Client: The target is a MoaD/ThiS family protein from Myxococcia, or possibly one domain of it: MCWQTWRTILKVKASFFGPIKRPWPEQSRQLEVGEGCTVEQLLSGLGYSPQDMRRVAVVRNGKRASLGTGLEEGDDLRFVLLAGGG

The starting design is an 87-residue minibinder: SMSPASKREFRRRLRRIIERMIERLRREGYEGSVPPVRSLREKIGSLLKRGRDEKAERFVRRLERYVGRFTAEELEGQIRLILVDAQ

Backbone model:
């Protein structure tokens, strides 16, 4: 869970590409998350609803990842709005 | 597997679509997405060289569909997803 503050803090990079809802104006930002945080929990903390998340592709360290994927120190996360076809 | 003539035609299609994508991205202010497009051209060309002809064809058809239908902002994201899928 992202909100457990008594454990290790991980640093991850999050980038947003395309016409996706963005939590900040810059394309990328380093974030601090709690050990055990998943992609879904990260996005929820950034204000994404479950409906928003159904439309998002996640790329972790150059490979497609699921919302349930656990984050690790130094992860490079890229978020892209899904488009039809493809 | 493609004949030599079919591979030449495929490479012409690939060059044409890549040049259209680059022109569009530059014109609309998405220069940062030009390097990923060049990487994508190289990756698709590599698939053809390795005999993955049907996979290469599927990616080119996907690019042709996208460039005609999406904005440069949409292409910014989709190019990066296609790159991941083309590994």

Where do they meet?

Consultant: The target offers a hydrophobic strand surface around Phe17, Ala57, Val59, Val80 and Leu81, bordered by Arg64, Arg78, a loop at Gly18 and Pro19, and a tail from Leu82 to Gly86. The binder mainly uses its fourth helix, with help from the third and the connecting loop. Every structure and outcome here is computed, and none is measured.

Client: With the starting design as the baseline, how do R62K and F70G together affect affinity?

Consultant: Predicted affinity drops sharply. Binder Arg62 sits near the like charge of target Arg64, and loop residue Phe70 rests on target Ala83. The variant has no reliable placement. Glycine may remove that support and loosen the loop, though the mutations aren't separated.

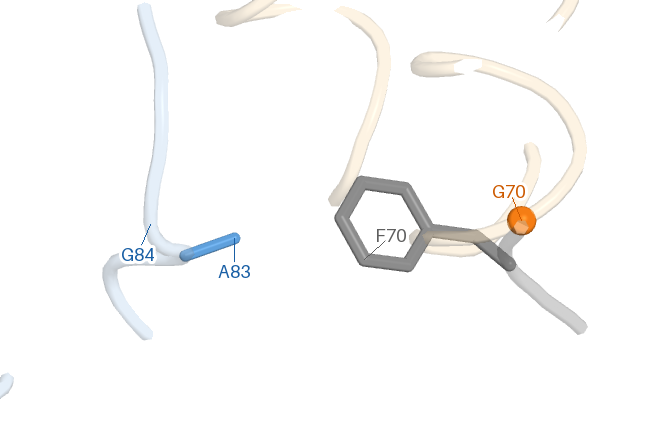
F70G is laid onto the earlier pose near target Ala83 and Gly84, with the old side chain gray, the new one orange and target residues blue. The close-ups each come from a single predicted structure, whose polar contacts are dashed; the description keeps to bonds found in a majority of the models.

Client: Up, down or flat for G77D?

Consultant: Far down, in the prediction. Binder Gly77, in the fourth helix, grazes target Phe17, Gly18 and Val80. With aspartate, no convincing complex forms, which suggests too little room for a charged side chain against this nonpolar patch.

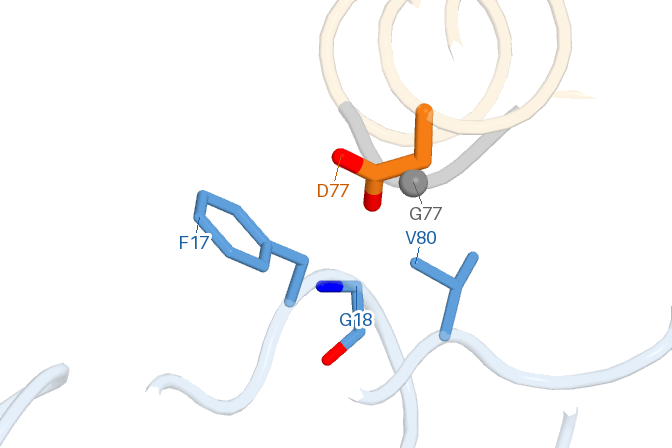
G77D is shown with target Phe17, Gly18 and Val80.

Client: Can a variant with F10L, R62K and E74M out-bind the baseline?

Consultant: Yes, it is predicted to, and it becomes the baseline. Binder Glu74 contacts target Pro19, while Met74 also reaches target Ala83, plausibly a better nonpolar fit. Binder Lys62 sheds the close approach to target Arg64, and position 10, in the first helix, has no lasting target contact either way. No mutation earns sole credit, but keeping Lys62 here casts suspicion on F70G earlier.

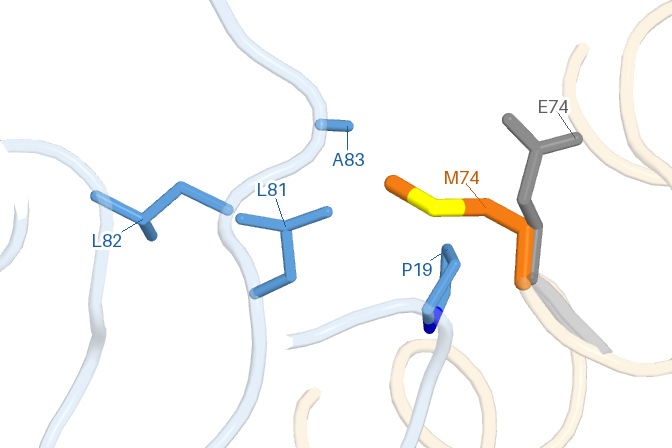
E74M is shown with target Pro19, Leu81, Leu82 and Ala83.

Client: Is binding lower or higher after E73F, G77M and R80L?

Consultant: Predicted binding is much lower. In the baseline's fourth helix, Glu73 lies against target Gly18 and Pro19, and Arg80 against target Phe17. The variant finds no dependable pose. Filling the space at binder Gly77 is one suspect among the three.

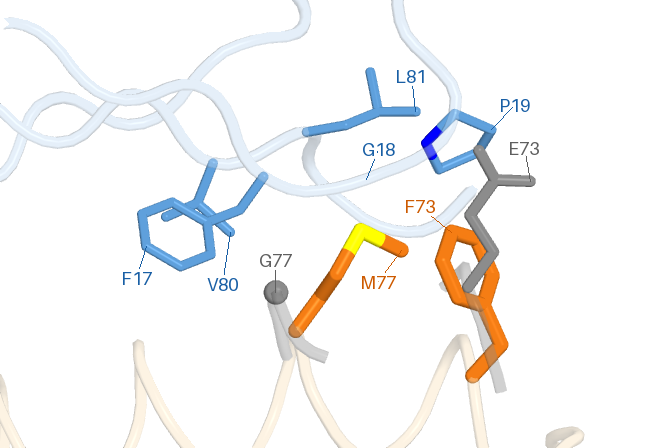
G77M and E73F are shown with target Phe17, Gly18, Pro19 and Val80.

Client: Is the variant with E76A and L81E worse at binding?

Consultant: Yes, far worse as modelled, with no trustworthy pose. Binder Glu76 touches target Phe17, hydrogen-bonds to Gly18's backbone and Gln27, and pairs with Arg22. Alanine cannot make those polar links. Replacing binder Leu81 also puts a charge where it meets target Ala57 and Val80. Either could be costly.

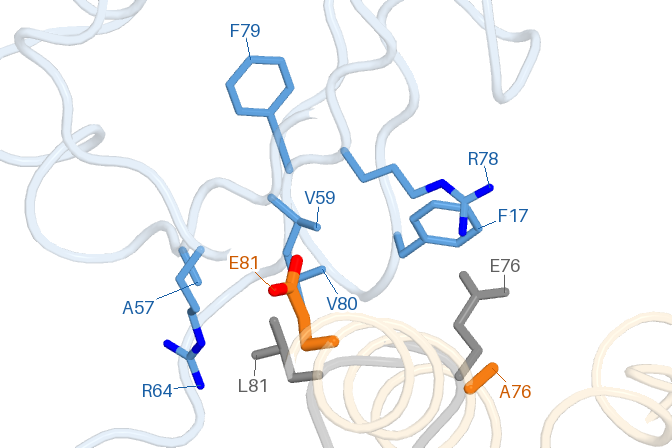
L81E and E76A are laid onto the earlier pose with target Phe17, Ala57, Val59 and Val80.

Client: What do R80Y and Q87L do to affinity?

Consultant: Predicted affinity decreases. Binder Tyr80 leaves target Phe17 for Val59 and Arg78, and the terminal Leu87 loses glutamine's faint contact with target Gly62. Binder Glu76 loses its links to target Gly18 and Arg22, and binder Val84 slips off target Gly62. The ring may sit awkwardly, though it isn't tested alone.

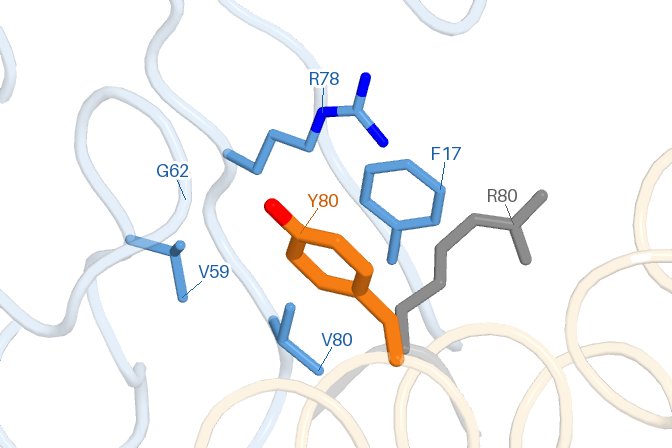
R80Y is shown with target Phe17, Val59 and Arg78.

Client: Does F70L send binding up, down or nowhere?

Consultant: Up, by prediction, so this is the new baseline. Binder Leu70 keeps the contact with target Ala83, binder Tyr66 joins it, and binder Met74 gains target Leu81. A smaller hydrophobic side chain apparently lets its neighbours settle closer, even though binder Glu76 gives up its links to target Gly18 and Arg22.

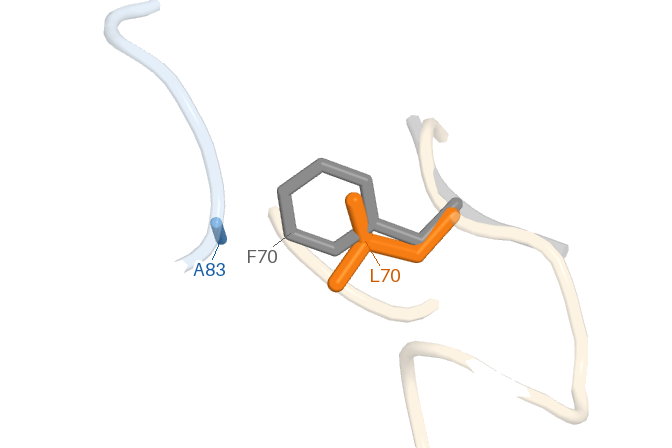
F70L is shown with target Ala83.

Client: Can R69Y, R80W and V84E together beat that?

Consultant: No, predicted binding falls far short, and the placement is uncertain. Binder Arg69, in the third helix, skims target Gly84 and Gly85, while binder Val84 nestles against target Val59, Gly62 and Lys63. Charge there, or tryptophan's bulk beside target Phe17, might disrupt the fit.

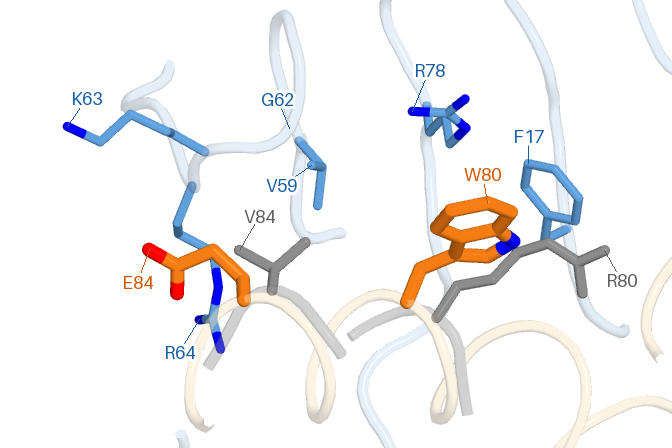
V84E and R80W are shown with target Phe17, Val59, Gly62, Lys63 and Arg78.

Client: Lower or higher after E73N, R80Q and D85N?

Consultant: Much lower, computationally. Binder Asn73 keeps its predecessor's contacts, and Gln80 touches target Phe17 and Val80 while hydrogen-bonding to Arg78. But binder Asn85 loses aspartate's salt bridge to target Arg64. The pose shifts, restoring binder Glu76's links but pulling Tyr66 and Leu70 off target Ala83, and Met74 off target Leu81. The added polar bonds seem not to repay those losses.

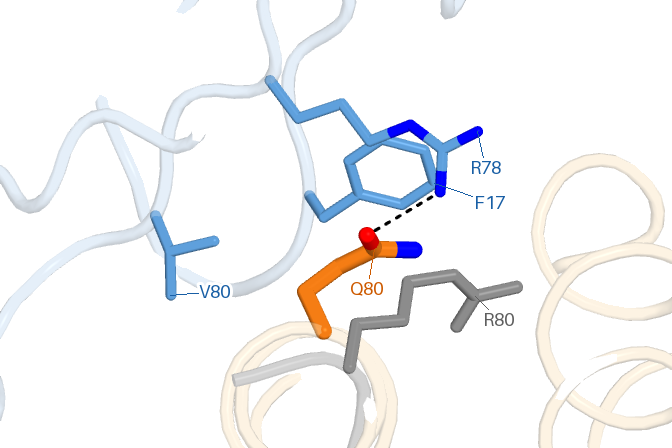
R80Q is shown with target Phe17, Arg78 and Val80.

Client: Does combining G77D, L81F and D85H make binding worse?

Consultant: Yes, far worse in the model, which cannot place the binder reliably. G77D is already damaging alone, so this says little about enlarging binder Leu81 against target Ala57 and Val80, or replacing the salt-bridging Asp85.

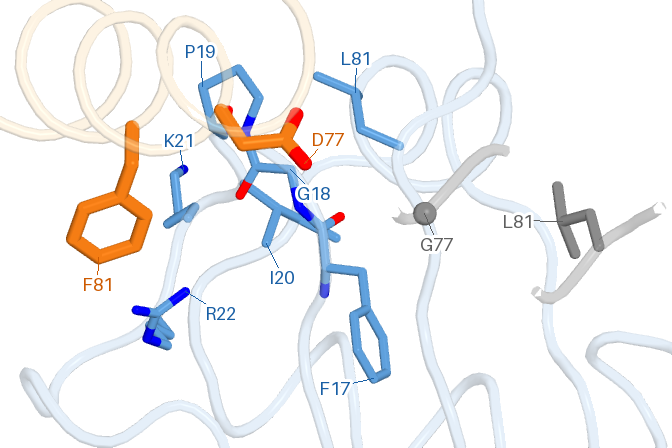
L81F and G77D are laid onto the earlier pose with target Phe17, Gly18, Pro19 and Leu81.

Client: How does M74E affect affinity?

Consultant: Computed affinity decreases. Binder Met74 spans target Pro19, Leu81 and Ala83, whereas glutamate keeps only Pro19, and binder Leu70 also loses target Ala83. This reversal isolates methionine's contribution, probably as a long, flexible bridge across nonpolar surfaces.

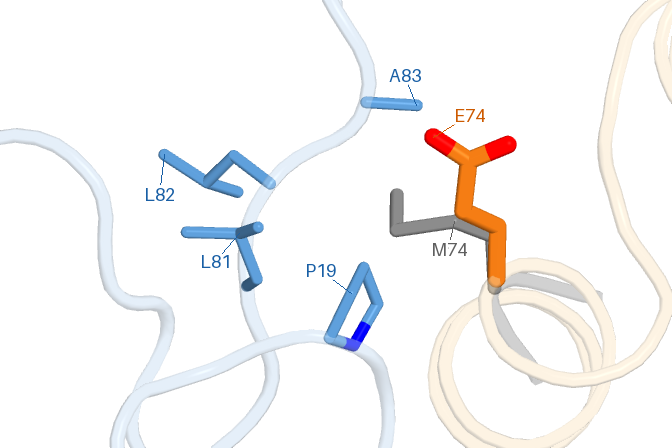
M74E is shown with target Pro19, Leu81, Leu82 and Ala83.

Client: Up, down or flat with R24K and R80I?

Consultant: The prediction is up, and both mutations enter the baseline. Binder Ile80 keeps the contact with target Phe17 without placing a positive charge near target Arg78. Binder Arg69 gains a hydrogen bond to target Ala83's backbone. Position 24, in the first helix, stays off the interface, so R80I is the likelier cause, though not isolated.

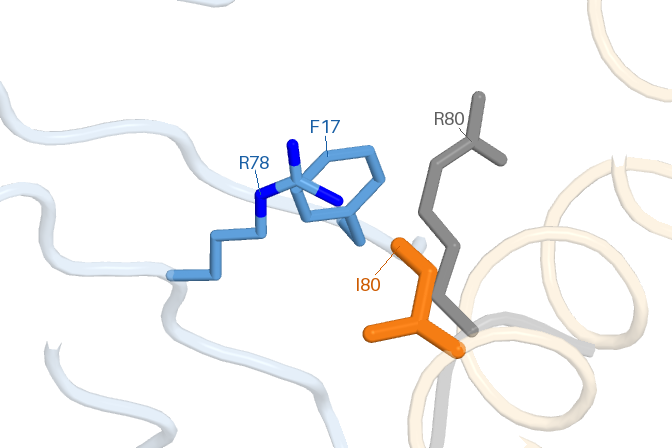
R80I is shown with target Phe17 and Arg78.

Client: Can E73D with Q78R out-bind the baseline?

Consultant: No, it is expected to bind far less well. The shorter binder Asp73 hardly reaches target Gly18 and Pro19. Binder Gln78 bonds to target Leu81's backbone and touches Ala83, but arginine moves to target Leu82. Binder Gln87 gains a bond to target Gly62, yet Tyr66 and Arg69 lose their hold around target Ala83 and Gly84, suggesting a disturbed grip on the tail.

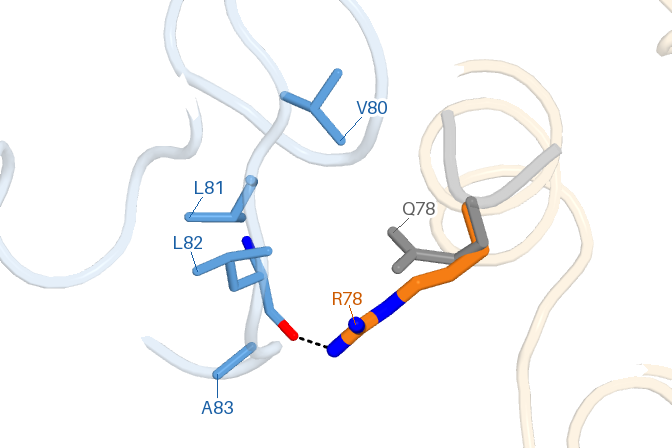
Q78R is shown with target Val80, Leu81, Leu82 and Ala83.

Client: Is binding lower or higher with R65H, I80H and L81R?

Consultant: Far lower, as predicted, with no settled pose. Binder Arg65 only brushes target Gly85 and Gly86. The likelier trouble is making binder Ile80 and Leu81 polar or charged where they cover target Phe17, Ala57 and Val80.

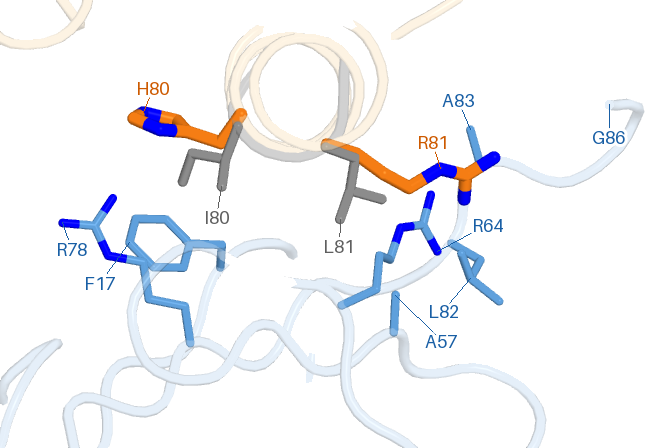
L81R and I80H are laid onto the earlier pose with target Phe17, Ala57, Arg64 and Arg78.

Client: Is the G77E and Q78K variant a worse binder?

Consultant: Yes, it is modelled as much worse, and it adopts a different pose. Binder Glu77 presses on target Phe17, while Lys78 loses glutamine's contacts with target Leu81 and Ala83. A side chain at 77 may be pushing the helix away, although the lost hydrogen bond could also matter.

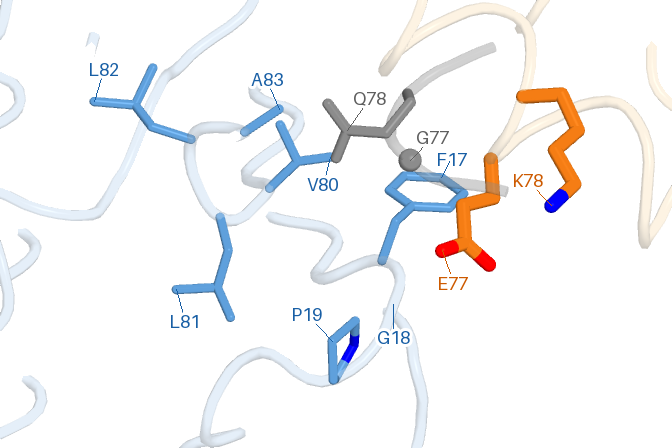
G77E and Q78K are shown with target Phe17, Val80, Leu81 and Ala83.

Client: What is the effect of K62E, M74L and L81V?

Consultant: Predicted affinity falls steeply, and no credible pose emerges. In the baseline, binder Lys62 bonds to target Gly86's backbone, which glutamate may not reproduce. Leucine at 74 and valine at 81 stay hydrophobic but have less reach. The causes remain entangled.

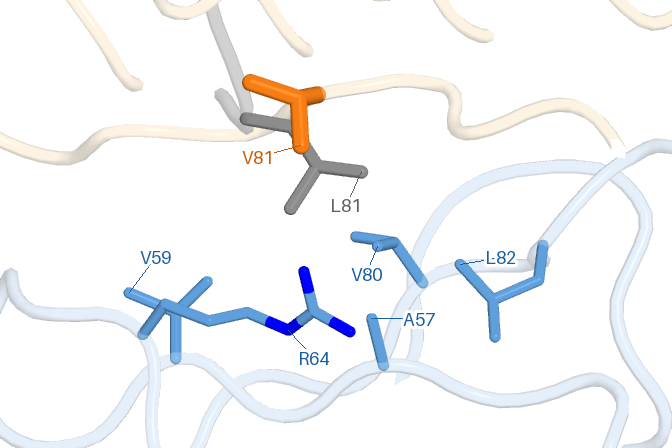
L81V is shown with target Ala57, Val59 and Val80.

Client: Up, down or flat for E76Q and D85G?

Consultant: Down, according to the prediction. Binder Gln76 preserves the contacts with target Phe17 and Gln27, but Gly85 loses the salt bridge to target Arg64. Binder Arg69 also releases the tail's backbone. D85G looks more responsible, especially as glycine tends to destabilize helices.

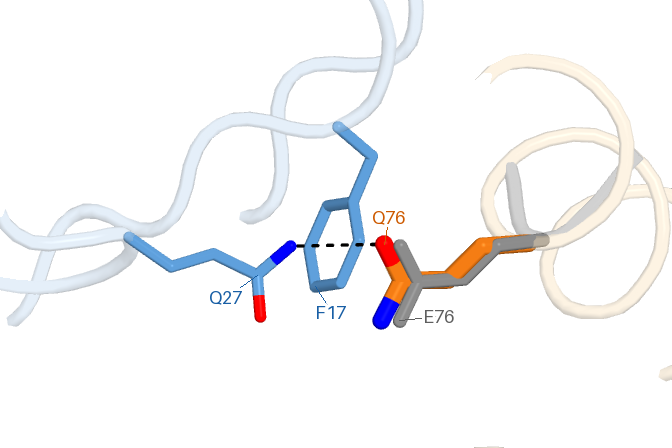
E76Q is shown with target Phe17 and Gln27.

Client: Can M74L with D85K out-bind the baseline?

Consultant: No, its computed binding is far weaker. Binder Leu74 retains target Pro19 but misses Leu81 and Ala83, and binder Lys85 cannot pair with target Arg64. Binder Arg69's bonds to the tail and Val84's contact with target Gly62 also disappear. Shorter reach and reversed charge may both contribute.

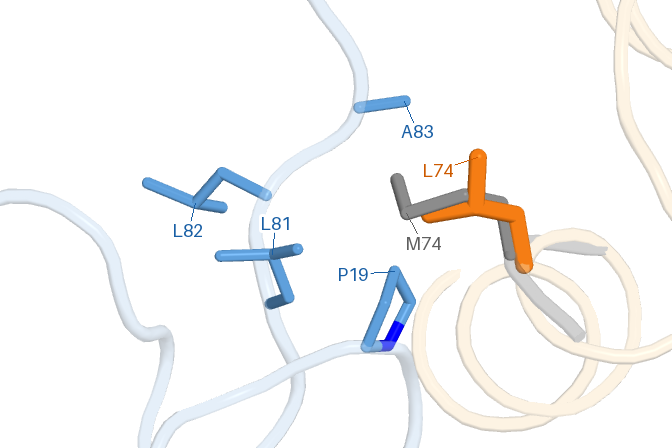
M74L is shown with target Pro19, Leu81, Leu82 and Ala83.

Client: Lower or higher after E73F?

Consultant: Predicted binding is much lower. Binder Glu73 rests against target Gly18 and Pro19, and phenylalanine leaves no reliable pose. A rigid ring may not fit against this loop. That could also suffice to explain the earlier variant containing E73F.

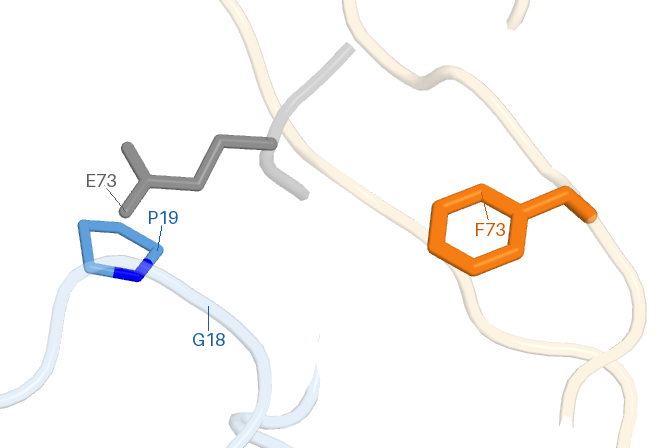
E73F is laid onto the earlier pose with target Gly18 and Pro19.

Client: Which design comes out best?

Consultant: The one carrying F10L, R24K, R62K, F70L, E74M and R80I. It has a confidently modelled interface and is predicted to bind far better than the start: SMSPASKRELRRRLRRIIERMIEKLRREGYEGSVPPVRSLREKIGSLLKRGRDEKAERFVRKLERYVGRLTAEMLEGQIILILVDAQ

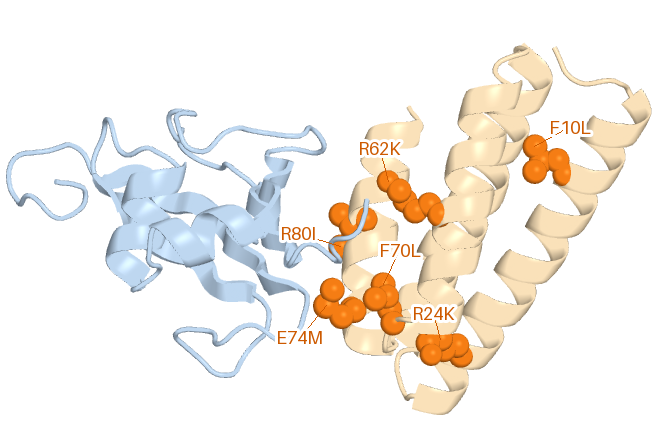
The final complex has the target in pale blue, the binder in pale orange and side chains that differ from the start as orange spheres.

Client: What does this target want from a binder?

Consultant: The predictions favor close nonpolar packing with polar links around it. On the binder, Leu70 and Met74 cover target Ala83, with methionine extending to target Pro19 and Leu81. Binder Gly77 leaves room near target Phe17, and Glu73 fits the adjacent loop. These have the clearest support, from single mutations.

Combined mutations suggest keeping binder Ile80 against target Phe17, Leu81 against target Ala57 and Val80, and Val84 against target Val59. They also favor binder Gln78 for bonding to the target's backbone and an acidic Asp85 facing target Arg64. In the final model, binder Glu76 bonds to target Gln27, while Lys62, Tyr66 and Arg69 hold the tail's backbone.

The predictions argue against a side chain at binder position 77, an aromatic ring at 73 and glutamate at 74. More tentatively, they disfavor large rings at 80, charges at 81 or 84, and positive groups facing the target's arginines.